Minibinder mutations at the surface of ribosomal protein bS6

The target is small ribosomal subunit protein bS6 from Candidatus Cloacimonadota: MENKTERNAMKKFYESMIIIKPLSEEETNQTIETVKNFLTEREAEIDNVNVWGLRRLAYEIEKQADGYYVILYFTLEPNHIKALENFYRLNENIIRFNVIKKDKK

The starting design is a 91-residue minibinder: SEEEAVRALIIYLRFILQILRELIRELAKKAEGPVEELVRHYRKVRRELKRAVEEGKSLEELEEFEDKVVEESWRVVRRVRRAVEEVLAAQ

The two are predicted to dock like this:
């Protein structure tokens, strides 16, 4: 029987998009690596990192007209999602993000 | 592959809707009236995206849609932000 404690302990599959400031390739890669490290430190299994690349924003965000779009696919215990979102929010190089739970890959 | 590109583009377009919705909420706290144009734009994009996905639009068609959405979003957001500032300055 599923309950709140058991569900929270089980890893779930997530899709997360982040928009990174259009910095140097090295700085952009470093931002991606820090996100991957944050996830692996919390026992996430990273399935895929799709670096979509530089694209126009839908409106000016933090004085940027473009952003570097990355889509991450990973499994993670649900109790770490709030920490991940806070980590994104505090990263000066990440201007927008989401985290969406997916039922399956 | 073209299928992967279509999927990624749809994800990106849904993300645009999310950030437009967040902007609507943020600006509405400051001045509700001016934000109506942005709400109409958001709803139009949401409807058109839903239809485009249901119809199985090609990559090229979705890229054209993206271009229109981005171009119109810039114009609408700029106008709405200015209108919000004008309301706040009058208070």
């Amino acid at each position: 029987m599923e309950n709140k404690t058991e569900r929270n302990a089980m890893k779930k599959f997530y899709e997360s998009m982040i928009i990174i400031k259009p910095l140097s390739e090295e700085e952009t890669n470093q931002t991606i690596e820090t996100v991957k490290n944050f996830l692996t430190e919390r026992e996430a299994e990273i399935d895929n990192v799709n670096v979509w690349g530089l694209r126009r924003l839908a409106y000016e965000i933090e004085k940027q007209a473009d952003g570097y779009y990355v889509i991450l696919y990973f499994t993670l215990e649900p109790n770490h999602i709030k920490a991940l979102e806070n980590f994104y929010r505090l990263n000066e190089n990440i201007i927008r993000f989401n985290v969406i739970k997916k039922d399956k890959k | 592959s073209e299928e992967e590109a279509v999927r990624a583009l749809i994800i990106y377009l849904r993300f645009i809707l999310q950030i437009l919705r967040e902007l609507i909420r943020e600006l509405a706290k400051k001045a509700e009236g001016p934000v109506e144009e942005l709400v109409r734009h958001y709803r139009k994009v949401r409807r058109e995206l839903k239809r485009a996905v249901e119809e199985g639009k090609s990559l090229e068609e979705l890229e054209e849609f993206e271009d229109k959405v981005v171009e119109e979003s810039w114009r609408v957001v700029r106008r709405v932000r200015r209108a919000v500032e004008e309301v706040l300055a009058a208070q």

The site spans the target's strands and an adjoining loop. The strands present nonpolar and aromatic residues, including M17, I19, W52, Y69 and I71, alongside polar E15, R55, R56, R96 and N98. The loop includes L57, A58, Y59 and E60. The binder meets this surface with helices 1 and 3.

All structures are predicted, and each effect comes from comparing computed interfaces, with nothing measured. Every variant is made from, and judged against, the best design so far, called the template.

The first variant combines F to S at position 15, L to F at position 20 and S to W at position 73. Predicted affinity is far lower, and the template stays. No reliable complex emerges. In the template, binder F15 lies against target M17, I19, Y69 and R96 through N98, a surface serine probably cannot cover. The larger residues at 20 and 73 may also crowd target Y59 and A58.

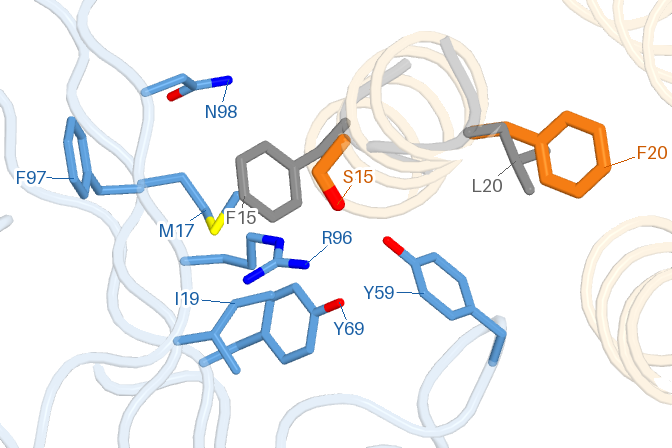
F to S at position 15 and L to F at position 20, with old side chains gray, new ones orange, and target residues including M17, Y59 and F97 blue. The close-ups each come from a single predicted structure, whose polar contacts are dashed; the text goes by what most predictions agree on, which may be fewer bonds.

Y to D at position 12, S to F at position 73 and R to N at position 81 are together strongly disfavored by the calculation. The binder cannot be placed with confidence. Binder Y12 originally touches target Y69 and hydrogen-bonds to the R56 backbone, so aspartate may put a charge in a poorly hydrated spot. Either accompanying mutation could also contribute.

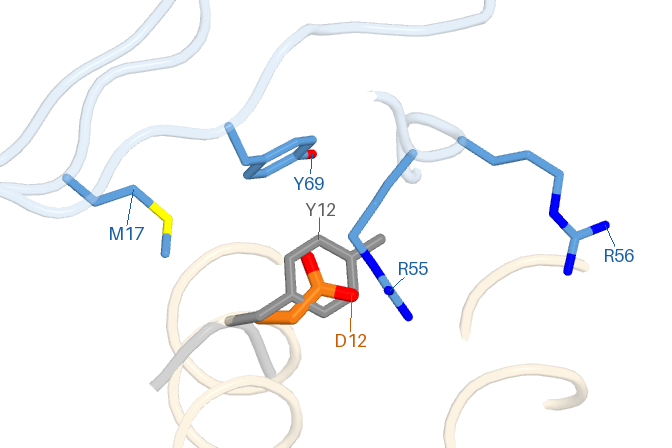
Y to D at position 12, overlaid on the template's pose, with target M17, R55, R56 and Y69.

With L to M at position 9, predicted affinity is higher, and this variant becomes the template. Both side chains rest against target W52, but flexible methionine may fit the indole ring better. Binder I11 also gains contact with target I71.

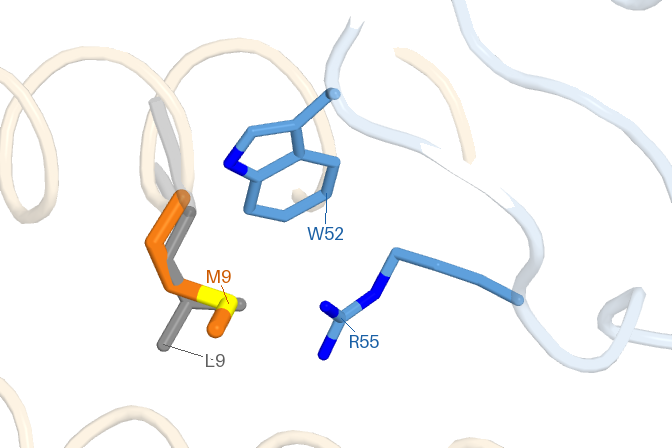
L to M at position 9, beside target W52 and R55.

The next variant carries I to W at position 11, Q to N at position 18 and E to F at position 66. It is strongly disfavored and is dropped. The tryptophan reaches further, adding target S16, M17 and I100, but the shorter asparagine loses hydrogen bonds to target F97 and N98. Phenylalanine trades a salt bridge with target R55 for contact with W52 and Y69. Binder A8, Y12 and F15 also lose contacts, suggesting that helix 1 sits differently.

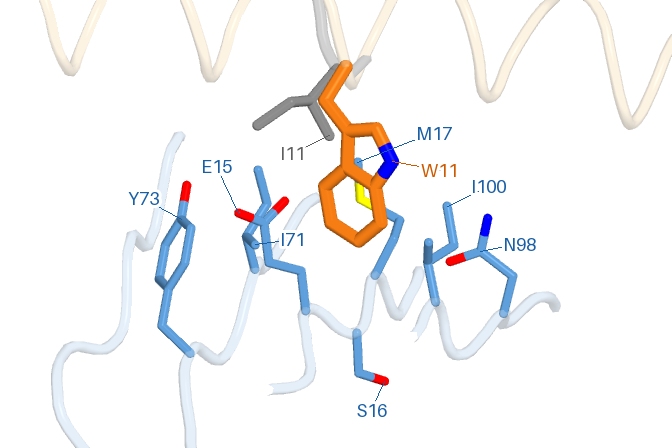
I to W at position 11, among target E15, S16, M17, I71 and I100.

A to P at position 8, I to F at position 11 and Y to E at position 12 give much lower predicted affinity. There is no dependable bound structure to interpret. Proline may distort helix 1 where alanine meets target W52, while glutamate replaces a ring lying against target W52 and Y69 with a charge.

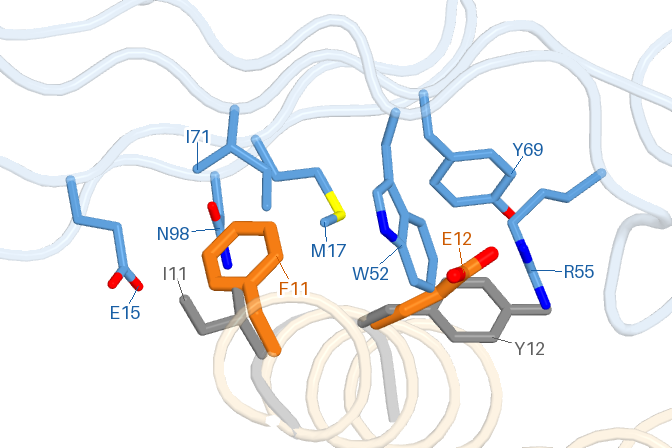
Y to E at position 12 and I to F at position 11, overlaid on the template's pose, with target E15, W52, Y69 and I71.

Pairing Y to F at position 12 with E to R at position 22 is strongly disfavored by the calculation. Phenylalanine keeps contact with target Y69 but loses W52 and the hydrogen bond to the R56 backbone. The new arginine sits close to target R96, where like charges may repel, and binder Q18 loses its hydrogen bond to target F97. The two mutations' effects cannot be separated.

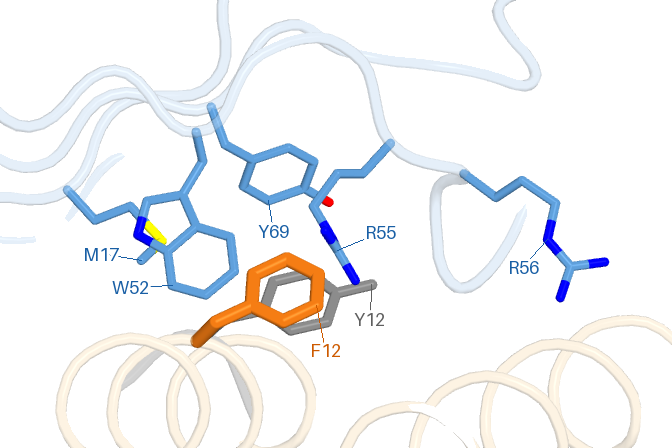
Y to F at position 12, with target M17, W52, R55, R56 and Y69.

For I to M at position 11 with R to Q at position 81, predicted affinity is higher, and both enter the template. Methionine keeps target E15 and I71 and adds S16 and M17, while glutamine gives up a hydrogen bond to the target E60 backbone. Binder Y12 and Q18 lose their hydrogen bonds to target R56 and N98, respectively. Better packing, including binder Y12 against target M17 and binder W74 against target L57, may outweigh these losses.

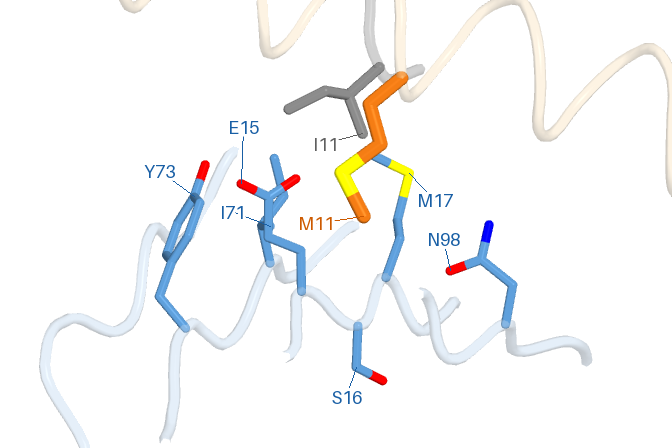
I to M at position 11, near target E15, S16, M17 and I71.

I to F at position 19, V to W at position 70 and V to L at position 77 lower predicted affinity sharply, and none is kept. The binder's placement becomes uncertain. All three enlarge side chains already touching the target, at Y59, R96 or R56, so crowding is a plausible cause.

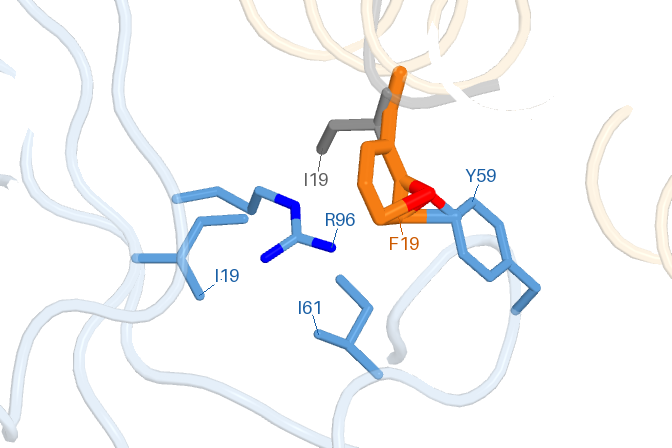
I to F at binder position 19, with target I19, Y59, I61 and R96.

The combination of Y to I at position 12, Q to E at position 18 and I to L at position 19 is favored by the calculation and becomes the template. Isoleucine retains target M17, W52 and Y69 without needing a ring. Glutamate hydrogen-bonds to target N98, and leucine keeps target Y59 and R96 while its backbone hydrogen-bonds to Y59. Binder I16 and V70 gain target A58, although binder M11 loses target S16 and M17, and binder F15 loses target Y69. The helices may settle better against the loop, but no single mutation can take the credit.

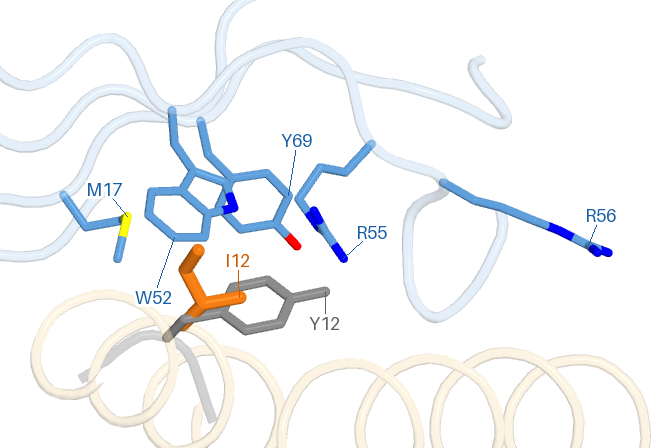
Y to I at position 12, facing target M17, W52 and Y69.

E to D at position 66 leaves predicted affinity about the same, so the template keeps glutamate. The shorter acid still forms the salt bridge with target R55, suggesting that either length serves.

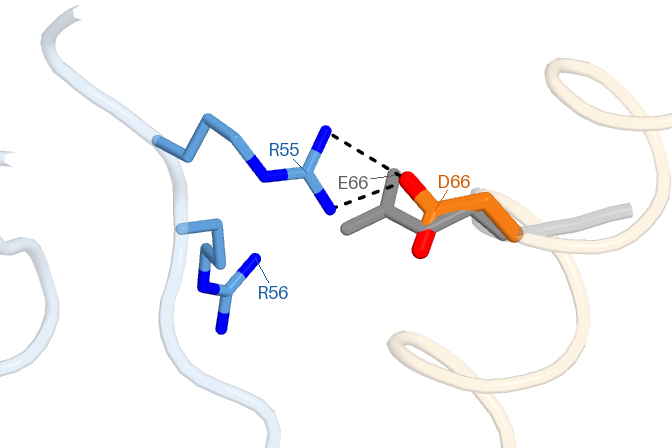
E to D at position 66, beside target R55 and R56.

R to Y at position 7 with I to V at position 12 makes little difference and is not carried forward. Tyrosine adds a hydrogen bond to target E15, where arginine had no consistent partner. Valine touches the same target residues as isoleucine. Both mutations may be neutral, or their effects may cancel.

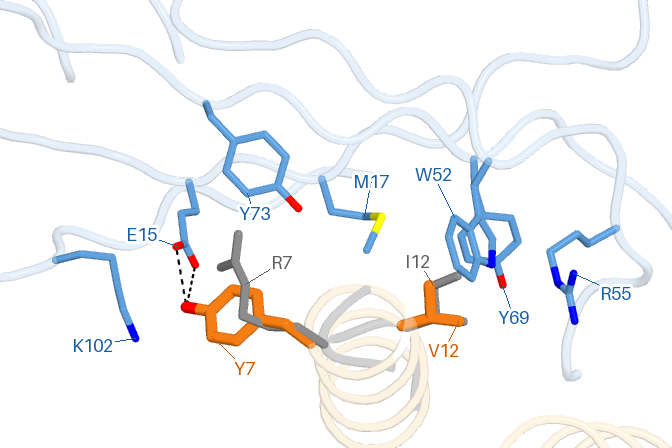
I to V at position 12 and R to Y at position 7, with target E15, M17, W52 and Y69.

With R to E at position 7, M to F at position 9 and E to K at position 66, predicted affinity is lower. Phenylalanine maintains contact with target W52, but the new glutamate approaches the like charge of target E15, and lysine forfeits the salt bridge to target R55. Mismatched charge is a likely explanation, though the ring may also fit less well.

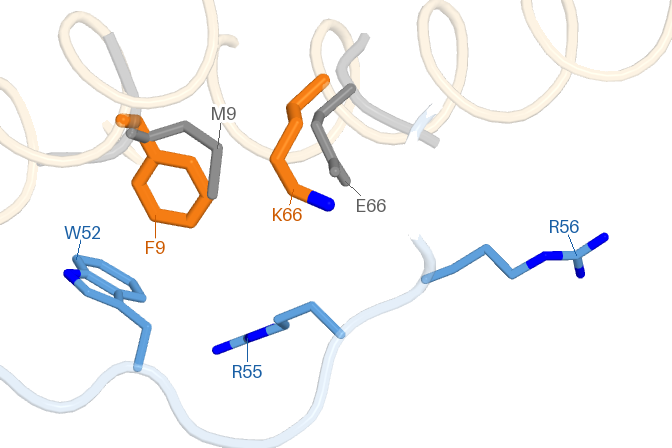
M to F at position 9 and E to K at position 66, near target W52, R55 and R56.

R to H at position 7, F to L at position 15 and L to E at position 19 are strongly disfavored as a set. Histidine hydrogen-bonds to target E15, but leucine at 15 no longer reaches target R96 and F97, and binder E18 loses target N98. Glutamate at 19 retains that position's contacts. Losing the phenylalanine ring may be the main cost.

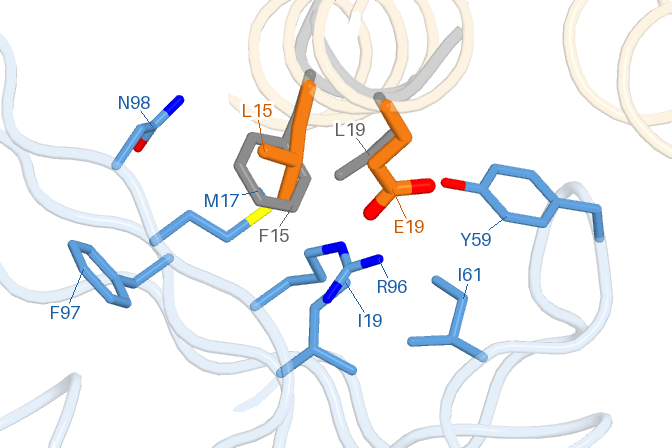
F to L at position 15 and L to E at position 19, with target M17, Y59, R96, F97 and N98.

After M to R at position 11, predicted affinity is essentially unchanged, and methionine stays. Arginine gains a salt bridge with target E15 and loses contact with I71, apparently an even trade.

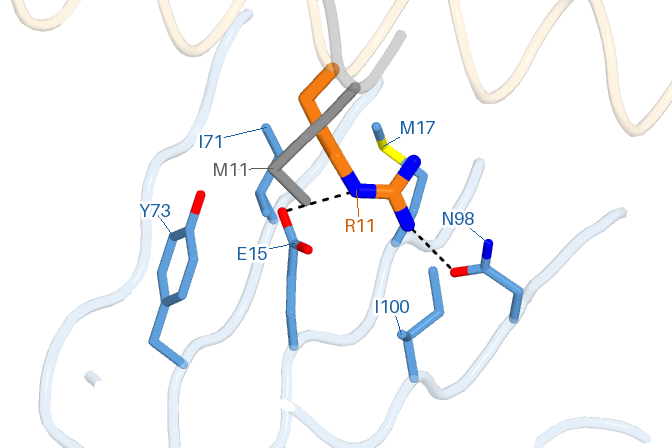
M to R at position 11, near target E15, M17 and I71.

L to W at binder position 59 is neither favored nor disfavored, and the template is retained. Leucine only grazes target W52, whereas tryptophan lies against it. The contacts do not explain why this brings no gain.

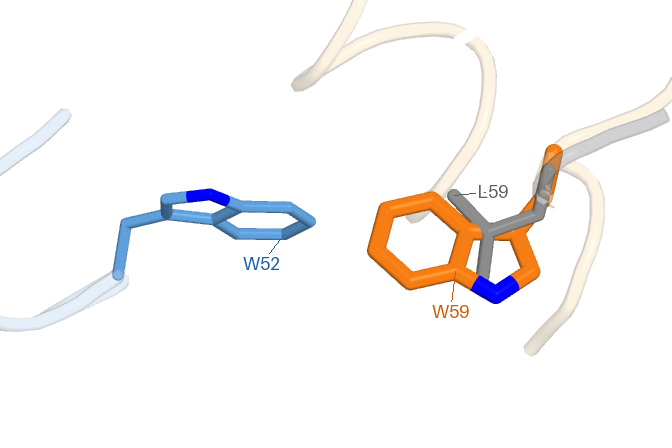
L to W at binder position 59, beside target W52.

A to G at position 8 has no appreciable effect on predicted affinity and is not adopted. Alanine touches target W52, while glycine only skims W52, I71 and Y73, so the methyl group seems to contribute little.

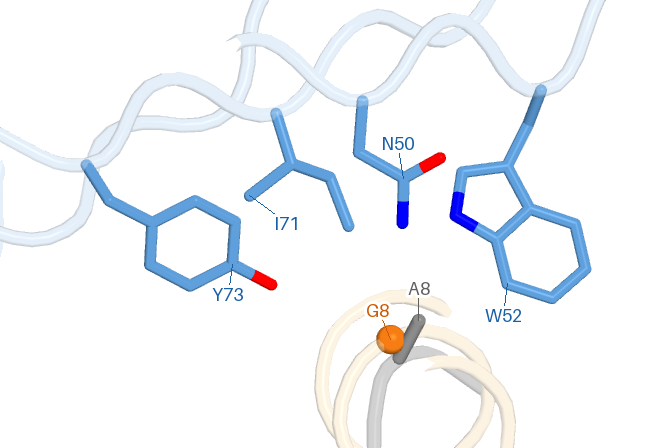
A to G at position 8, with target N50, W52, I71 and Y73.

The best design overall has this sequence: SEEEAVRAMIMILRFILELLRELIRELAKKAEGPVEELVRHYRKVRRELKRAVEEGKSLEELEEFEDKVVEESWRVVRRVQRAVEEVLAAQ

It differs from the start by carrying M9, M11, I12, E18, L19 and Q81. Its predicted affinity is far higher, and its interface is modelled with confidence.

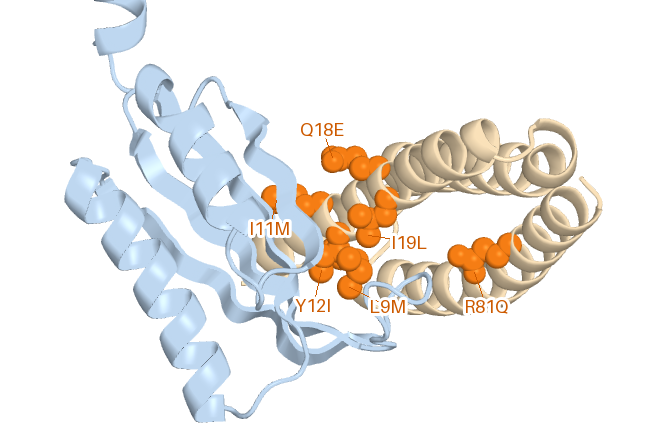
The final complex, with the target pale blue, the binder pale orange and side chains that differ from the start as orange spheres.

The predictions favor a nonpolar face on binder helix 1: methionine at 9 against target W52, methionine at 11 against E15 and I71, a compact branched residue at 12 against M17, W52 and Y69, and phenylalanine at 15 spanning M17, I19 and R96 through N98. Of these, only methionine 9 is shown to help on its own, and arginine serves about as well at 11. In the best design, binder L19, L20, L23 and V77 surround target Y59, while binder W74, never varied, lies along the loop.

The favored polar partners are glutamate at binder position 18 for target N98 and an acid at 66 for target R55. The features to avoid are inferred from variants with several mutations: an acid at 12, a smaller residue at 15, proline within helix 1, bulky rings at 19, 70 or 73, and like charges facing target E15, R55 or R96.